# Fitting a minibinder to the helices of CtsR

A methionine on one helix of the transcriptional regulator CtsR lies just where the second and third helices of a 72-residue minibinder come together. Around it spreads a hydrophobic patch bordered by charged side chains. What does such a surface ask of a partner? The complexes we examine are models, and every binding outcome is predicted from them rather than measured.

The CtsR target, from Eubacteriales: MPSLVDFIEEYIKQMLQKSEVVLIRRNELAEKFDCVPSQINYVLSTRFTIDRGYVVESRRGGGGYIKILKLNAKEKDKLLEILYKTVGNEISLAGALGLVERLFDDELITFREASMIDNVIRRVTGHDKSRKGDMFRAEILKSMLMALLKGG

The starting binder: MSFEEYRRRRLEEDDDDDEDDAELERELKFMRRVLEYLAKRLLKNGDKESEEAYPKIYDTLREMWEDFFKEQ

Computed backbone of the complex, before any changes:
């Protein structure tokens, strides 16, 4: 039997069939489904994820629109390629952690996913400031990003 | 948000068990794929640093997962 989360997910998917981009306010969705905003947040973070081919952009602090895009397989490959180029062949500890923070802030990854990447990068590569250490850090980060984006 | 805040919110929304399971399943898949991809890449590299890094990564992720899952 479908849950409230399933109904919200299907509604958003139907809007995405009519338009490549869905723009809607979180409180409008909550009002439509007579639910709390945290349930909307849950649907966005679990059903509209990067590994399922979705990018969700919202402004922290509320009030604005939620922007949801559906990526096809080519667009997912392009995003991974962009992230690989951003990491490069070497990345400093600060650069790597900054990228992870940005992915979390942009709601592309969950708190636990961000924490896992952050802790691995710090514990495994955090003490090595050499170029070889920066190269190793980049390789580990790219592998974790591959795991994130090639899911499913 | 801290793990304790996340857990408290889930308890306050007591009808969310299926939704929590979906997020947990996604995060478990991520951890499994990290270990799979890193094993492939690090073994291909064949150097000592790569071989020593894999157990550290495994232990880090396992410890974090146990912390997220263990509740008091």
């Amino acid at each position: 039997m479908p849950s409230l989360v399933d109904f919200i997910e299907e509604y958003i998917k139907q809007m995405l069939q009519k338009s490549e981009v869905v723009l809607i306010r979180r409180n409008e969705l909550a009002e439509k489904f007579d639910c709390v905003p945290s349930q909307i947040n849950y649907v966005l973070s679990t059903r509209f994820t990067i590994d399922r081919g979705y990018v969700v952009e919202s402004r922290r602090g509320g009030g604005g629109y939620i922007k949801i895009l559906k990526l096809n397989a080519k667009e997912k490959d392009k995003l991974l390629e962009i992230l690989y180029k951003t990491v490069g062949n070497e990345i400093s500890l600060a650069g790597a952690l900054g990228l992870v923070e940005r992915l979390f802030d942009d709601e592309l990854i969950t708190f636990r996913e961000a924490s896992m990447i952050d802790n691995v990068i710090r514990r495994v590569t955090g003490h090595d400031k050499s170029r070889k250490g920066d190269m190793f850090r980049a390789e580990i980060l790219k592998s974790m990003l591959m795991a994130l984006l090639k899911g499913g | 948000m801290s793990f304790e805040e996340y857990r408290r919110r889930r308890l306050e929304e007591d009808d969310d068990d299926d939704e929590d399971d979906a997020e947990l399943e996604r995060e478990l898949k991520f951890m499994r794929r990290v270990l799979e991809y890193l094993a492939k890449r690090l073994l291909k590299n064949g150097d000592k640093e790569s071989e020593e890094a894999y157990p550290k990564i495994y232990d880090t992720l396992r410890e974090m997962w146990e912390d997220f899952f263990k509740e008091q």

The methionine is the target's M116, and the binder's F30, M31, L61 and M64 gather against it. Each variant edits the binder and is compared with the reference, the best design so far.

## L42F

Could L42F cost the binder some of its grip? Yes, the predicted grip loosens. L42, in binder helix 2, packs against the target's F136, whereas the variant has no reliable pose. Both side chains are hydrophobic, but the larger ring may fit poorly among these particular neighbors.

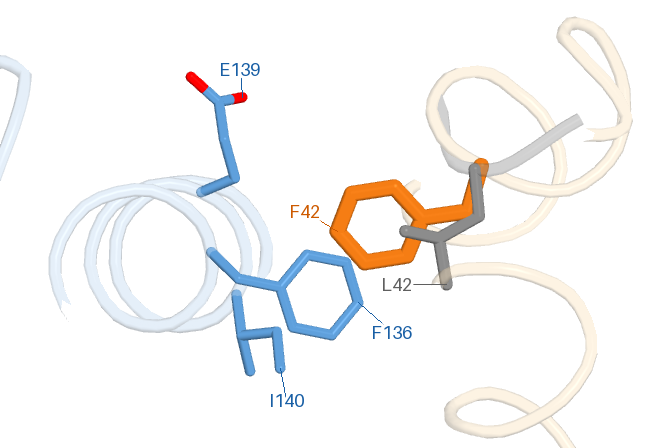
L42F beside the target's F136, E139 and I140, with the old side chain gray, the new one orange and target residues blue. Only one of the repeated predictions is pictured each time, with dashes for its possible hydrogen bonds; the text follows the consensus of the predictions, so the two can differ.

## F3E

If you tried F3E, what would you anticipate? The prediction is a decline. F3, in helix 1, only grazes the target's F111, and with glutamate the placement becomes uncertain. So light a contact explains little, though the ring might also support the binder's own fold.

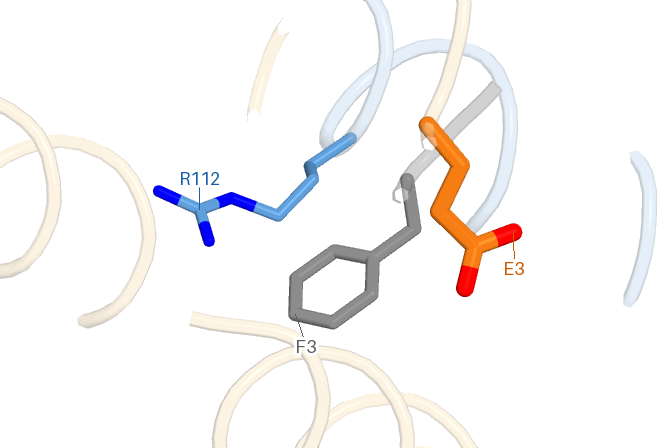
F3E near the target's R112, with the variant overlaid on the earlier pose.

## E27Q

May I ask whether E27Q reduces the binder's hold? Yes, the modelled hold is reduced. E27, in helix 2, hydrogen-bonds to the target's T110 and forms a salt bridge with R112. The variant finds no dependable pose. Glutamine keeps the shape but drops the charge, which suggests that the charge matters.

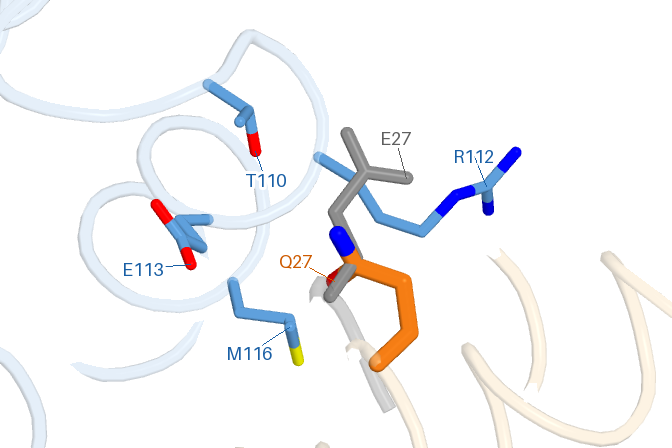
E27Q with the target's T110, R112, E113 and M116.

## R9L/E23P/R41P

Does R9L/E23P/R41P strengthen binding? No, predicted binding weakens, and the pose is in doubt. In the reference, R9 makes no lasting target contact, E23 rests on the target's T46, and R41 pairs with its E139. Both prolines fall in helix 2 and could disrupt its backbone hydrogen bonds, but no edit is tested separately.

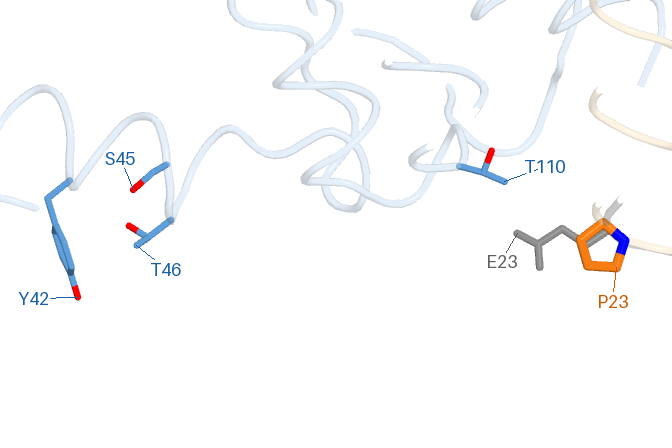
E23P near the target's Y42, S45, T46 and T110.

## F3Y/L38I/E49I

Does F3Y/L38I/E49I offer better affinity than the reference? No, predicted affinity is far poorer, with no trustworthy pose. Besides altering the lightly engaged F3, this replaces L38, which packs on the target's I140 and S143, and E49, which lies on its F136. Isoleucine branches close to the backbone and may suit these helical sites poorly, though the blame cannot be divided.

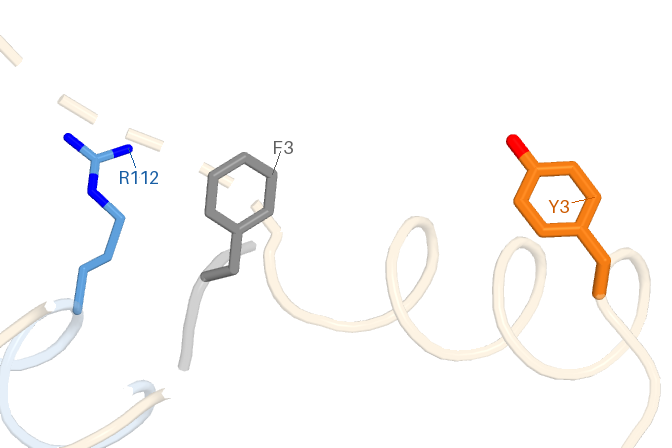
F3Y near the target's R112, with the variant laid over the earlier pose.

## V34L/L38I/T60N

Could V34L/L38I/T60N loosen the grip? Yes, the computed grip is much looser, and the binder has no convincing placement. V34 normally touches the target's M144, while T60 in helix 3 meets its N119, V120 and R123. L38I recurs, making it a suspect, but added bulk at 34 or an amide at 60 could also be responsible.

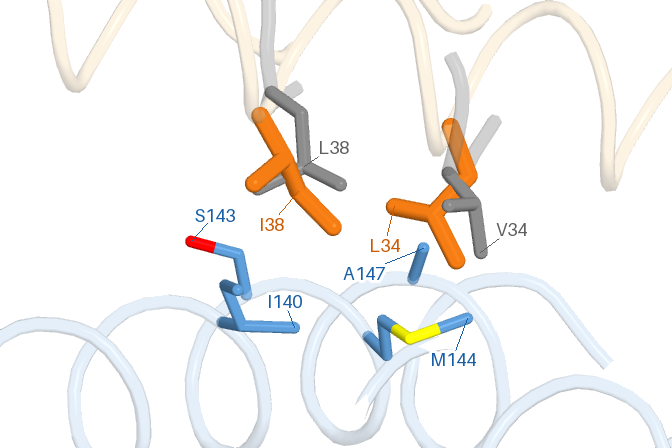
V34L and L38I facing the target's I140, S143, M144 and A147.

## F30W

What would you expect from F30W? A decline is predicted. F30, in helix 2, nestles among the target's E113, M116, I117, M144, A147 and L148. Tryptophan yields no secure pose, plausibly because this pocket is already well filled by the smaller ring.

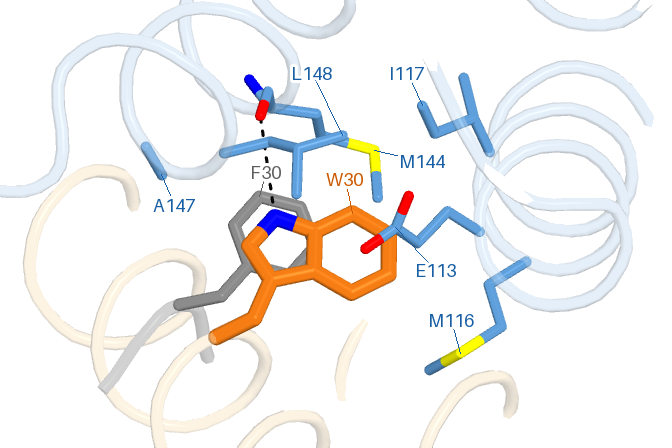
F30W among the target's E113, M116, I117, M144, A147 and L148.

## F68W

And does F68W, if I may ask, reduce the hold? No, the predicted hold becomes firmer. F68, near the end of helix 3, lies against the target's R112. Tryptophan keeps that contact and extends to S115 and M116, so this edge of the site apparently has room for a broader ring. F68W enters the reference.

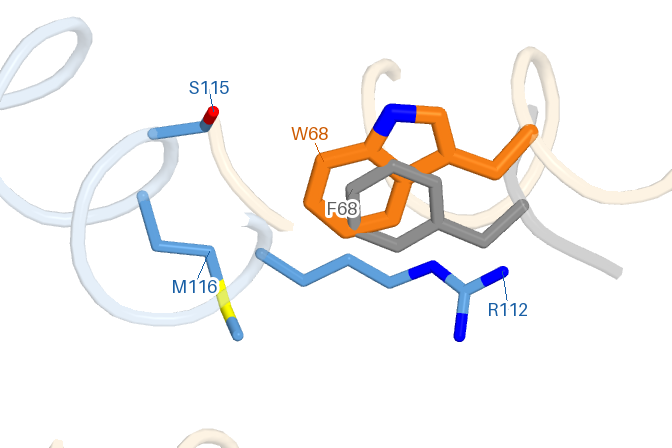
F68W against the target's R112, S115 and M116.

## E49L

Does E49L strengthen binding? No, modelled binding gets much weaker, and the pose becomes unreliable. E49, in helix 3, packs on the target's F136, so leucine might seem a natural partner. The old contact does not explain the loss. Since isoleucine here also belongs to a much weaker variant, the position may need a polar tip.

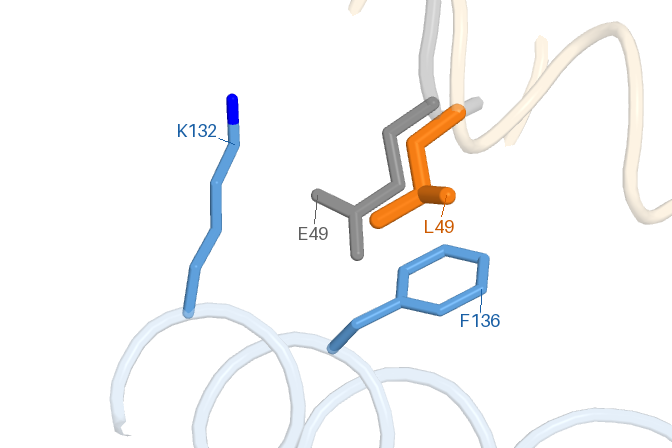
E49L beside the target's K132 and F136.

## R7F

Does R7F give better affinity than the reference? No, computed affinity is poorer. Neither side chain at this helix 1 position steadily touches the target. Yet the pose shifts: the binder's R26 loses its packing on the target's T110, and W68 leaves S115. The effect is presumably indirect.

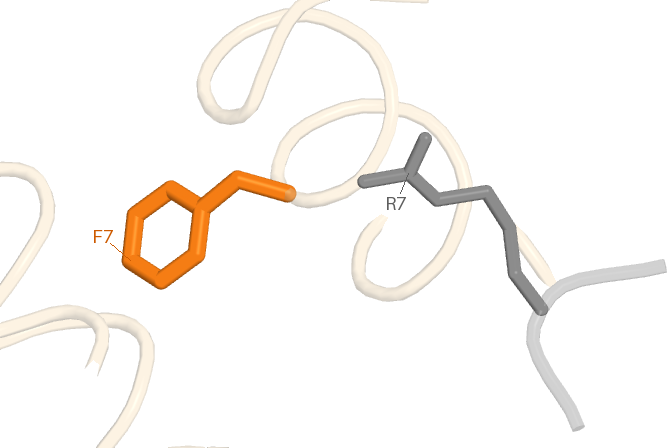
R7F, with the old binder overlaid on the new pose and no target residue near enough to draw.

## M31Q/A53Y/K56R

Could M31Q/A53Y/K56R cost some grip? Yes, a great deal by prediction, and no clear pose emerges. In the reference, M31 covers the target's M116, A53 meets F136, and K56 brushes R123 and V124. A polar amide in the hydrophobic center could hurt, as could a large ring replacing alanine, but their effects are entangled.

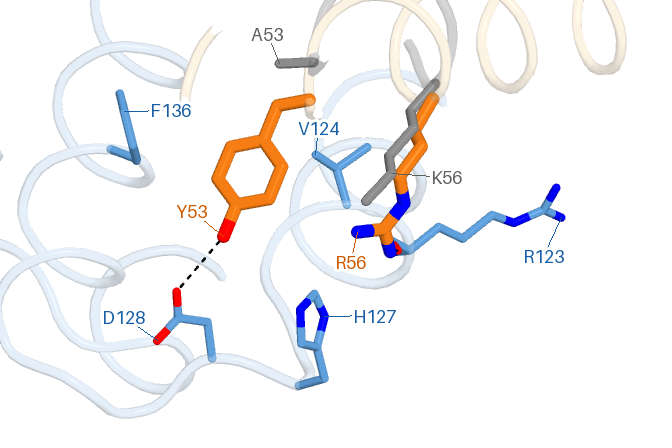
A53Y and K56R near the target's R123, V124, H127, D128 and F136.

## R26K

If you tried R26K, keeping the charge, what would you anticipate? A steep predicted decline. R26, in helix 2, packs on the target's T49, T110 and E113 and forms a salt bridge with E113. Lysine instead rests on S45, and the pose shifts. The binder's E27 gains the target's M116 and V34 gains A147, while E23 loses T110. Arginine's reach and broad, flat tip seem to matter beyond its charge.

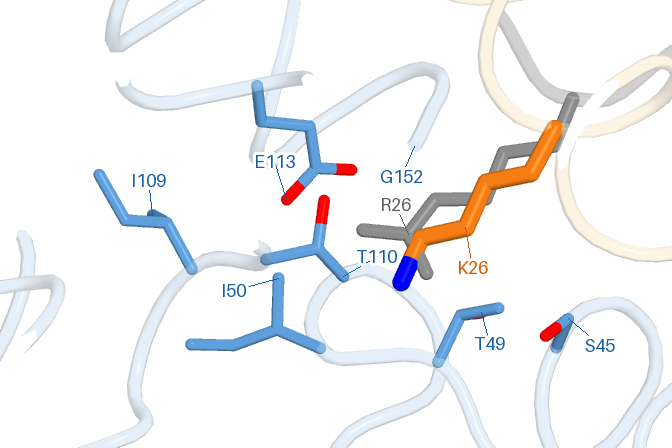
R26K amid the target's S45, T49, T110 and E113.

## Y37I

Would you say that Y37I reduces the hold? It does not: the modelled hold is firmer. In the current reference, Y37 of helix 2 packs on the target's S143 and M146. Isoleucine retains both and adds A147, suggesting that a compact aliphatic group sits more snugly against this helix. Y37I joins F68W in the reference.

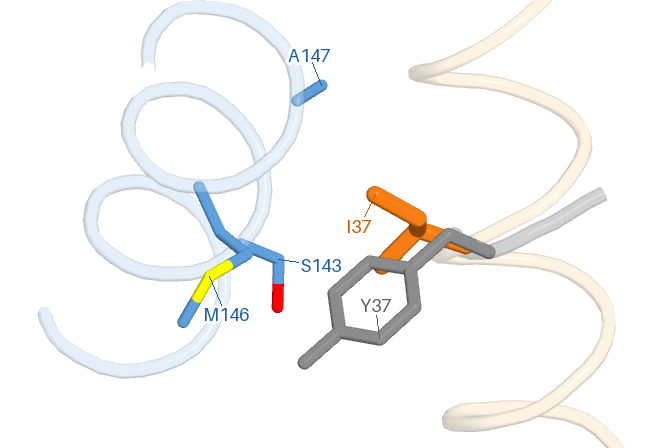
Y37I facing the target's S143, M146 and A147, with the old binder laid onto the new pose.

## E23F/E27R/A53L

Does E23F/E27R/A53L strengthen binding? No, predicted binding is far weaker, without a credible pose. Beforehand, E23 touches the target's T110, A53 touches F136, and E27 bridges to R112. E27R replaces that attraction with likely repulsion, which agrees with the decline for E27Q, although the other edits may contribute.

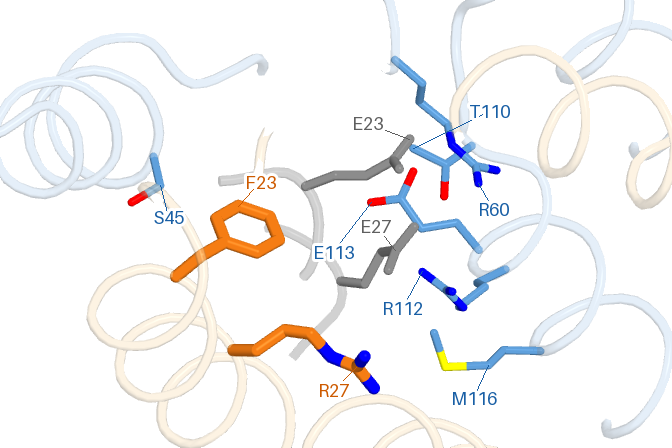
E27R and E23F near the target's T110, R112 and E113, with the variant superimposed on the earlier pose.

## E19P/V34S/T60V

Does E19P/V34S/T60V give better affinity than the reference? Yes, predicted affinity is better. Loop residue 19 goes from no steady contact to grazing the target's Y42. S34 still touches M144, and V60 still meets N119, V120 and R123. The target's I140 trades the binder's L42 for L38.

These small changes hardly explain the gain. Proline may stiffen the loop, or valine may suit the target's V120 better than threonine does, but no edit earns individual credit. All three carry forward.

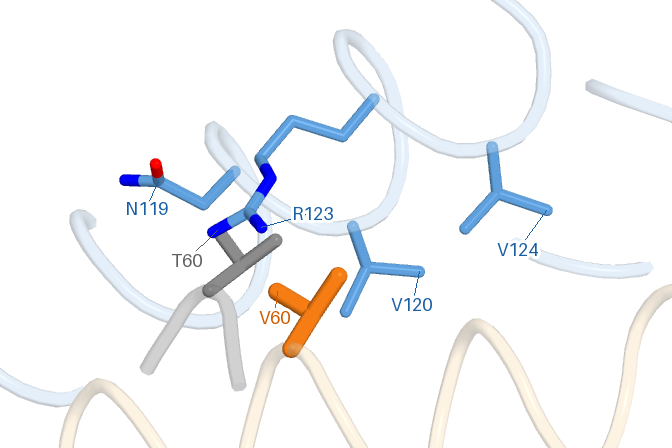
T60V against the target's N119, V120, R123 and V124.

## M64Y

Could M64Y cost some grip? Yes, the computed grip loosens. M64, in helix 3, packs on the target's S115, M116 and N119. Tyrosine keeps the packing on S115 and M116 and hydrogen-bonds to S115 and N119, while the binder's R26 gains a hydrogen bond to T49. However, W68 loses the target's S115. Perhaps the rigid ring crowds its neighbor, so extra hydrogen bonds need not mean a better fit.

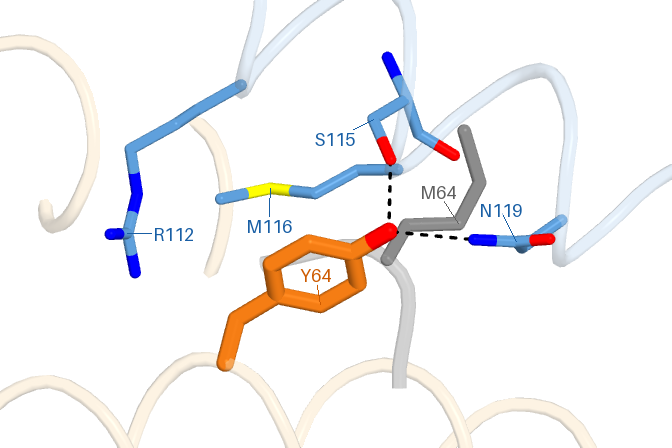
M64Y by the target's R112, S115, M116 and N119, with the old binder overlaid on the new pose.

## S50Q

What would you anticipate from S50Q? Essentially no predicted change. S50, in helix 3, only skims the target's F136, whereas the longer glutamine packs against it. The binder's E49 also ceases to sit near the like-charged D128 of the target. Neither apparent benefit changes the outcome, and the reference keeps serine.

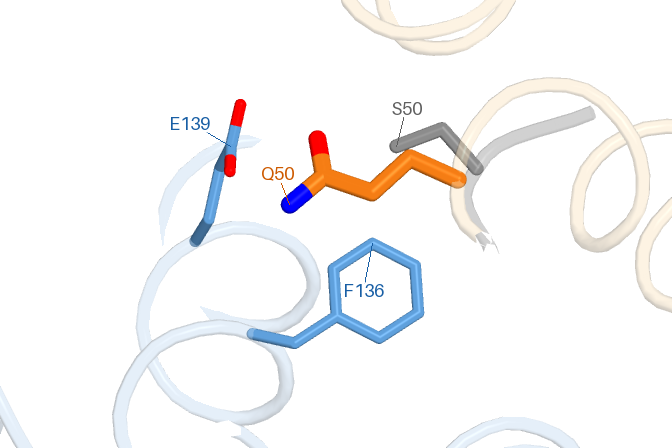
S50Q beside the target's F136 and E139.

## L42F/S50Q/A53L

Might I ask whether L42F/S50Q/A53L reduces the hold? No, the predicted hold is about the same. Residue 42 moves from the target's F136 to E139 and I140, Q50 packs on F136, and L53 keeps F136 while adding V124. The binder's K56 also gains the target's V124, and I57 gains I140.

L42F is unfavorable alone in the starting design, so its cost apparently depends on the surrounding sequence. Here the added bulk is tolerated without reward, and the reference stands.

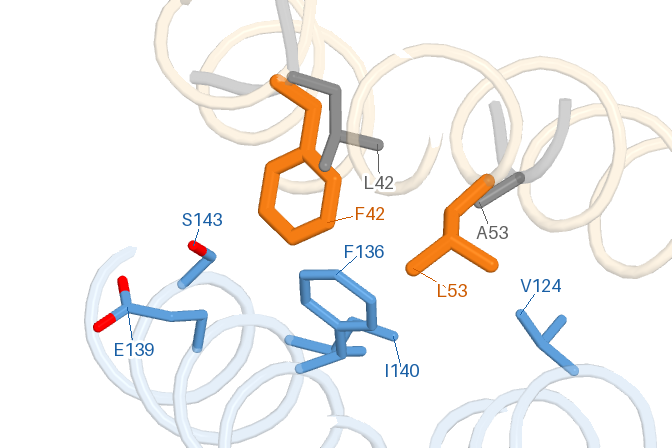
L42F and A53L around the target's V124, F136, E139 and I140.

## D20E

Does D20E strengthen binding? No, modelled binding stays about the same. Aspartate and glutamate at this loop position both just brush the target's Y42. A little more length with the same charge seems immaterial, and the edit is not kept.

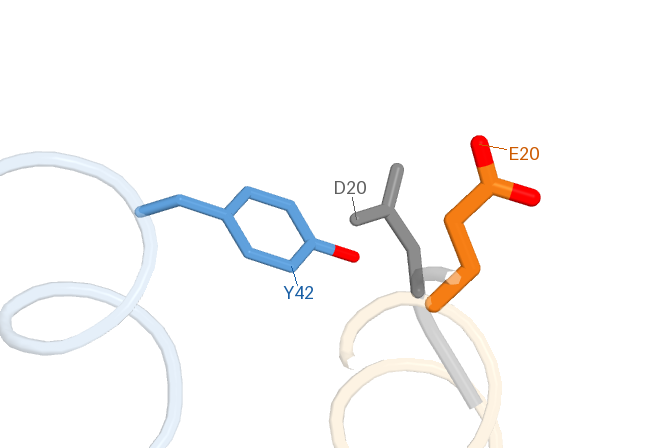
D20E near the target's Y42.

## The assembled design

The best design combines F68W, Y37I and E19P/V34S/T60V. It is predicted to bind far better than the starting binder, and its interface is modelled with confidence.

Its sequence: MSFEEYRRRRLEEDDDDDPDDAELERELKFMRRSLEILAKRLLKNGDKESEEAYPKIYDVLREMWEDWFKEQ

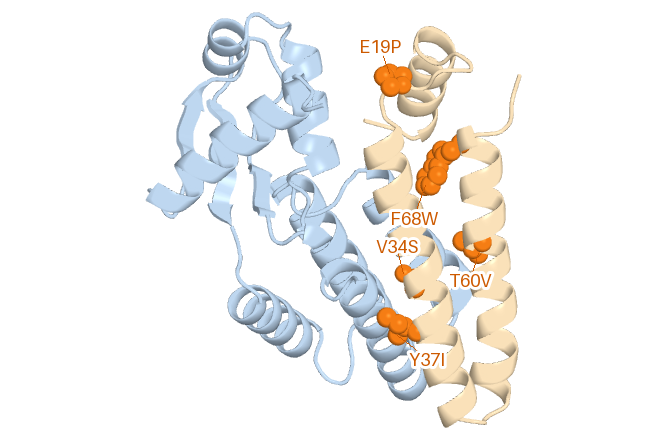
The whole final complex, with the target pale blue, the binder pale orange and side chains that differ from the start as orange spheres.

## What does CtsR want from a binder?

The predictions favor a closely fitted hydrophobic center. The binder's F30 occupies the pocket by the target's M116, I117 and M144, supported by M31, L61 and M64. Tryptophan suits position 68, across the target's R112, S115 and M116, and isoleucine suits 37, against S143, M146 and A147. Binder residues L38, I57 and V60 extend the packing, though V60, like S34 and P19, has support only as part of a group.

At the border, the models favor arginine at binder position 26 for the target's E113, and glutamate at 27 for its T110 and R112. They also prefer glutamate to leucine at 49, for reasons the contacts leave unclear.

The predictions argue against larger rings at binder positions 30 and 64, lysine at 26, loss of the negative charge at 27 and, more tentatively, prolines within helix 2. Helix 1 deserves care despite its sparse contacts, since F3E and R7F both lower predicted binding. Extra bulk around the target's F136 brings no computed gain, so the models favor matching each side chain to the space available over simply adding contacts.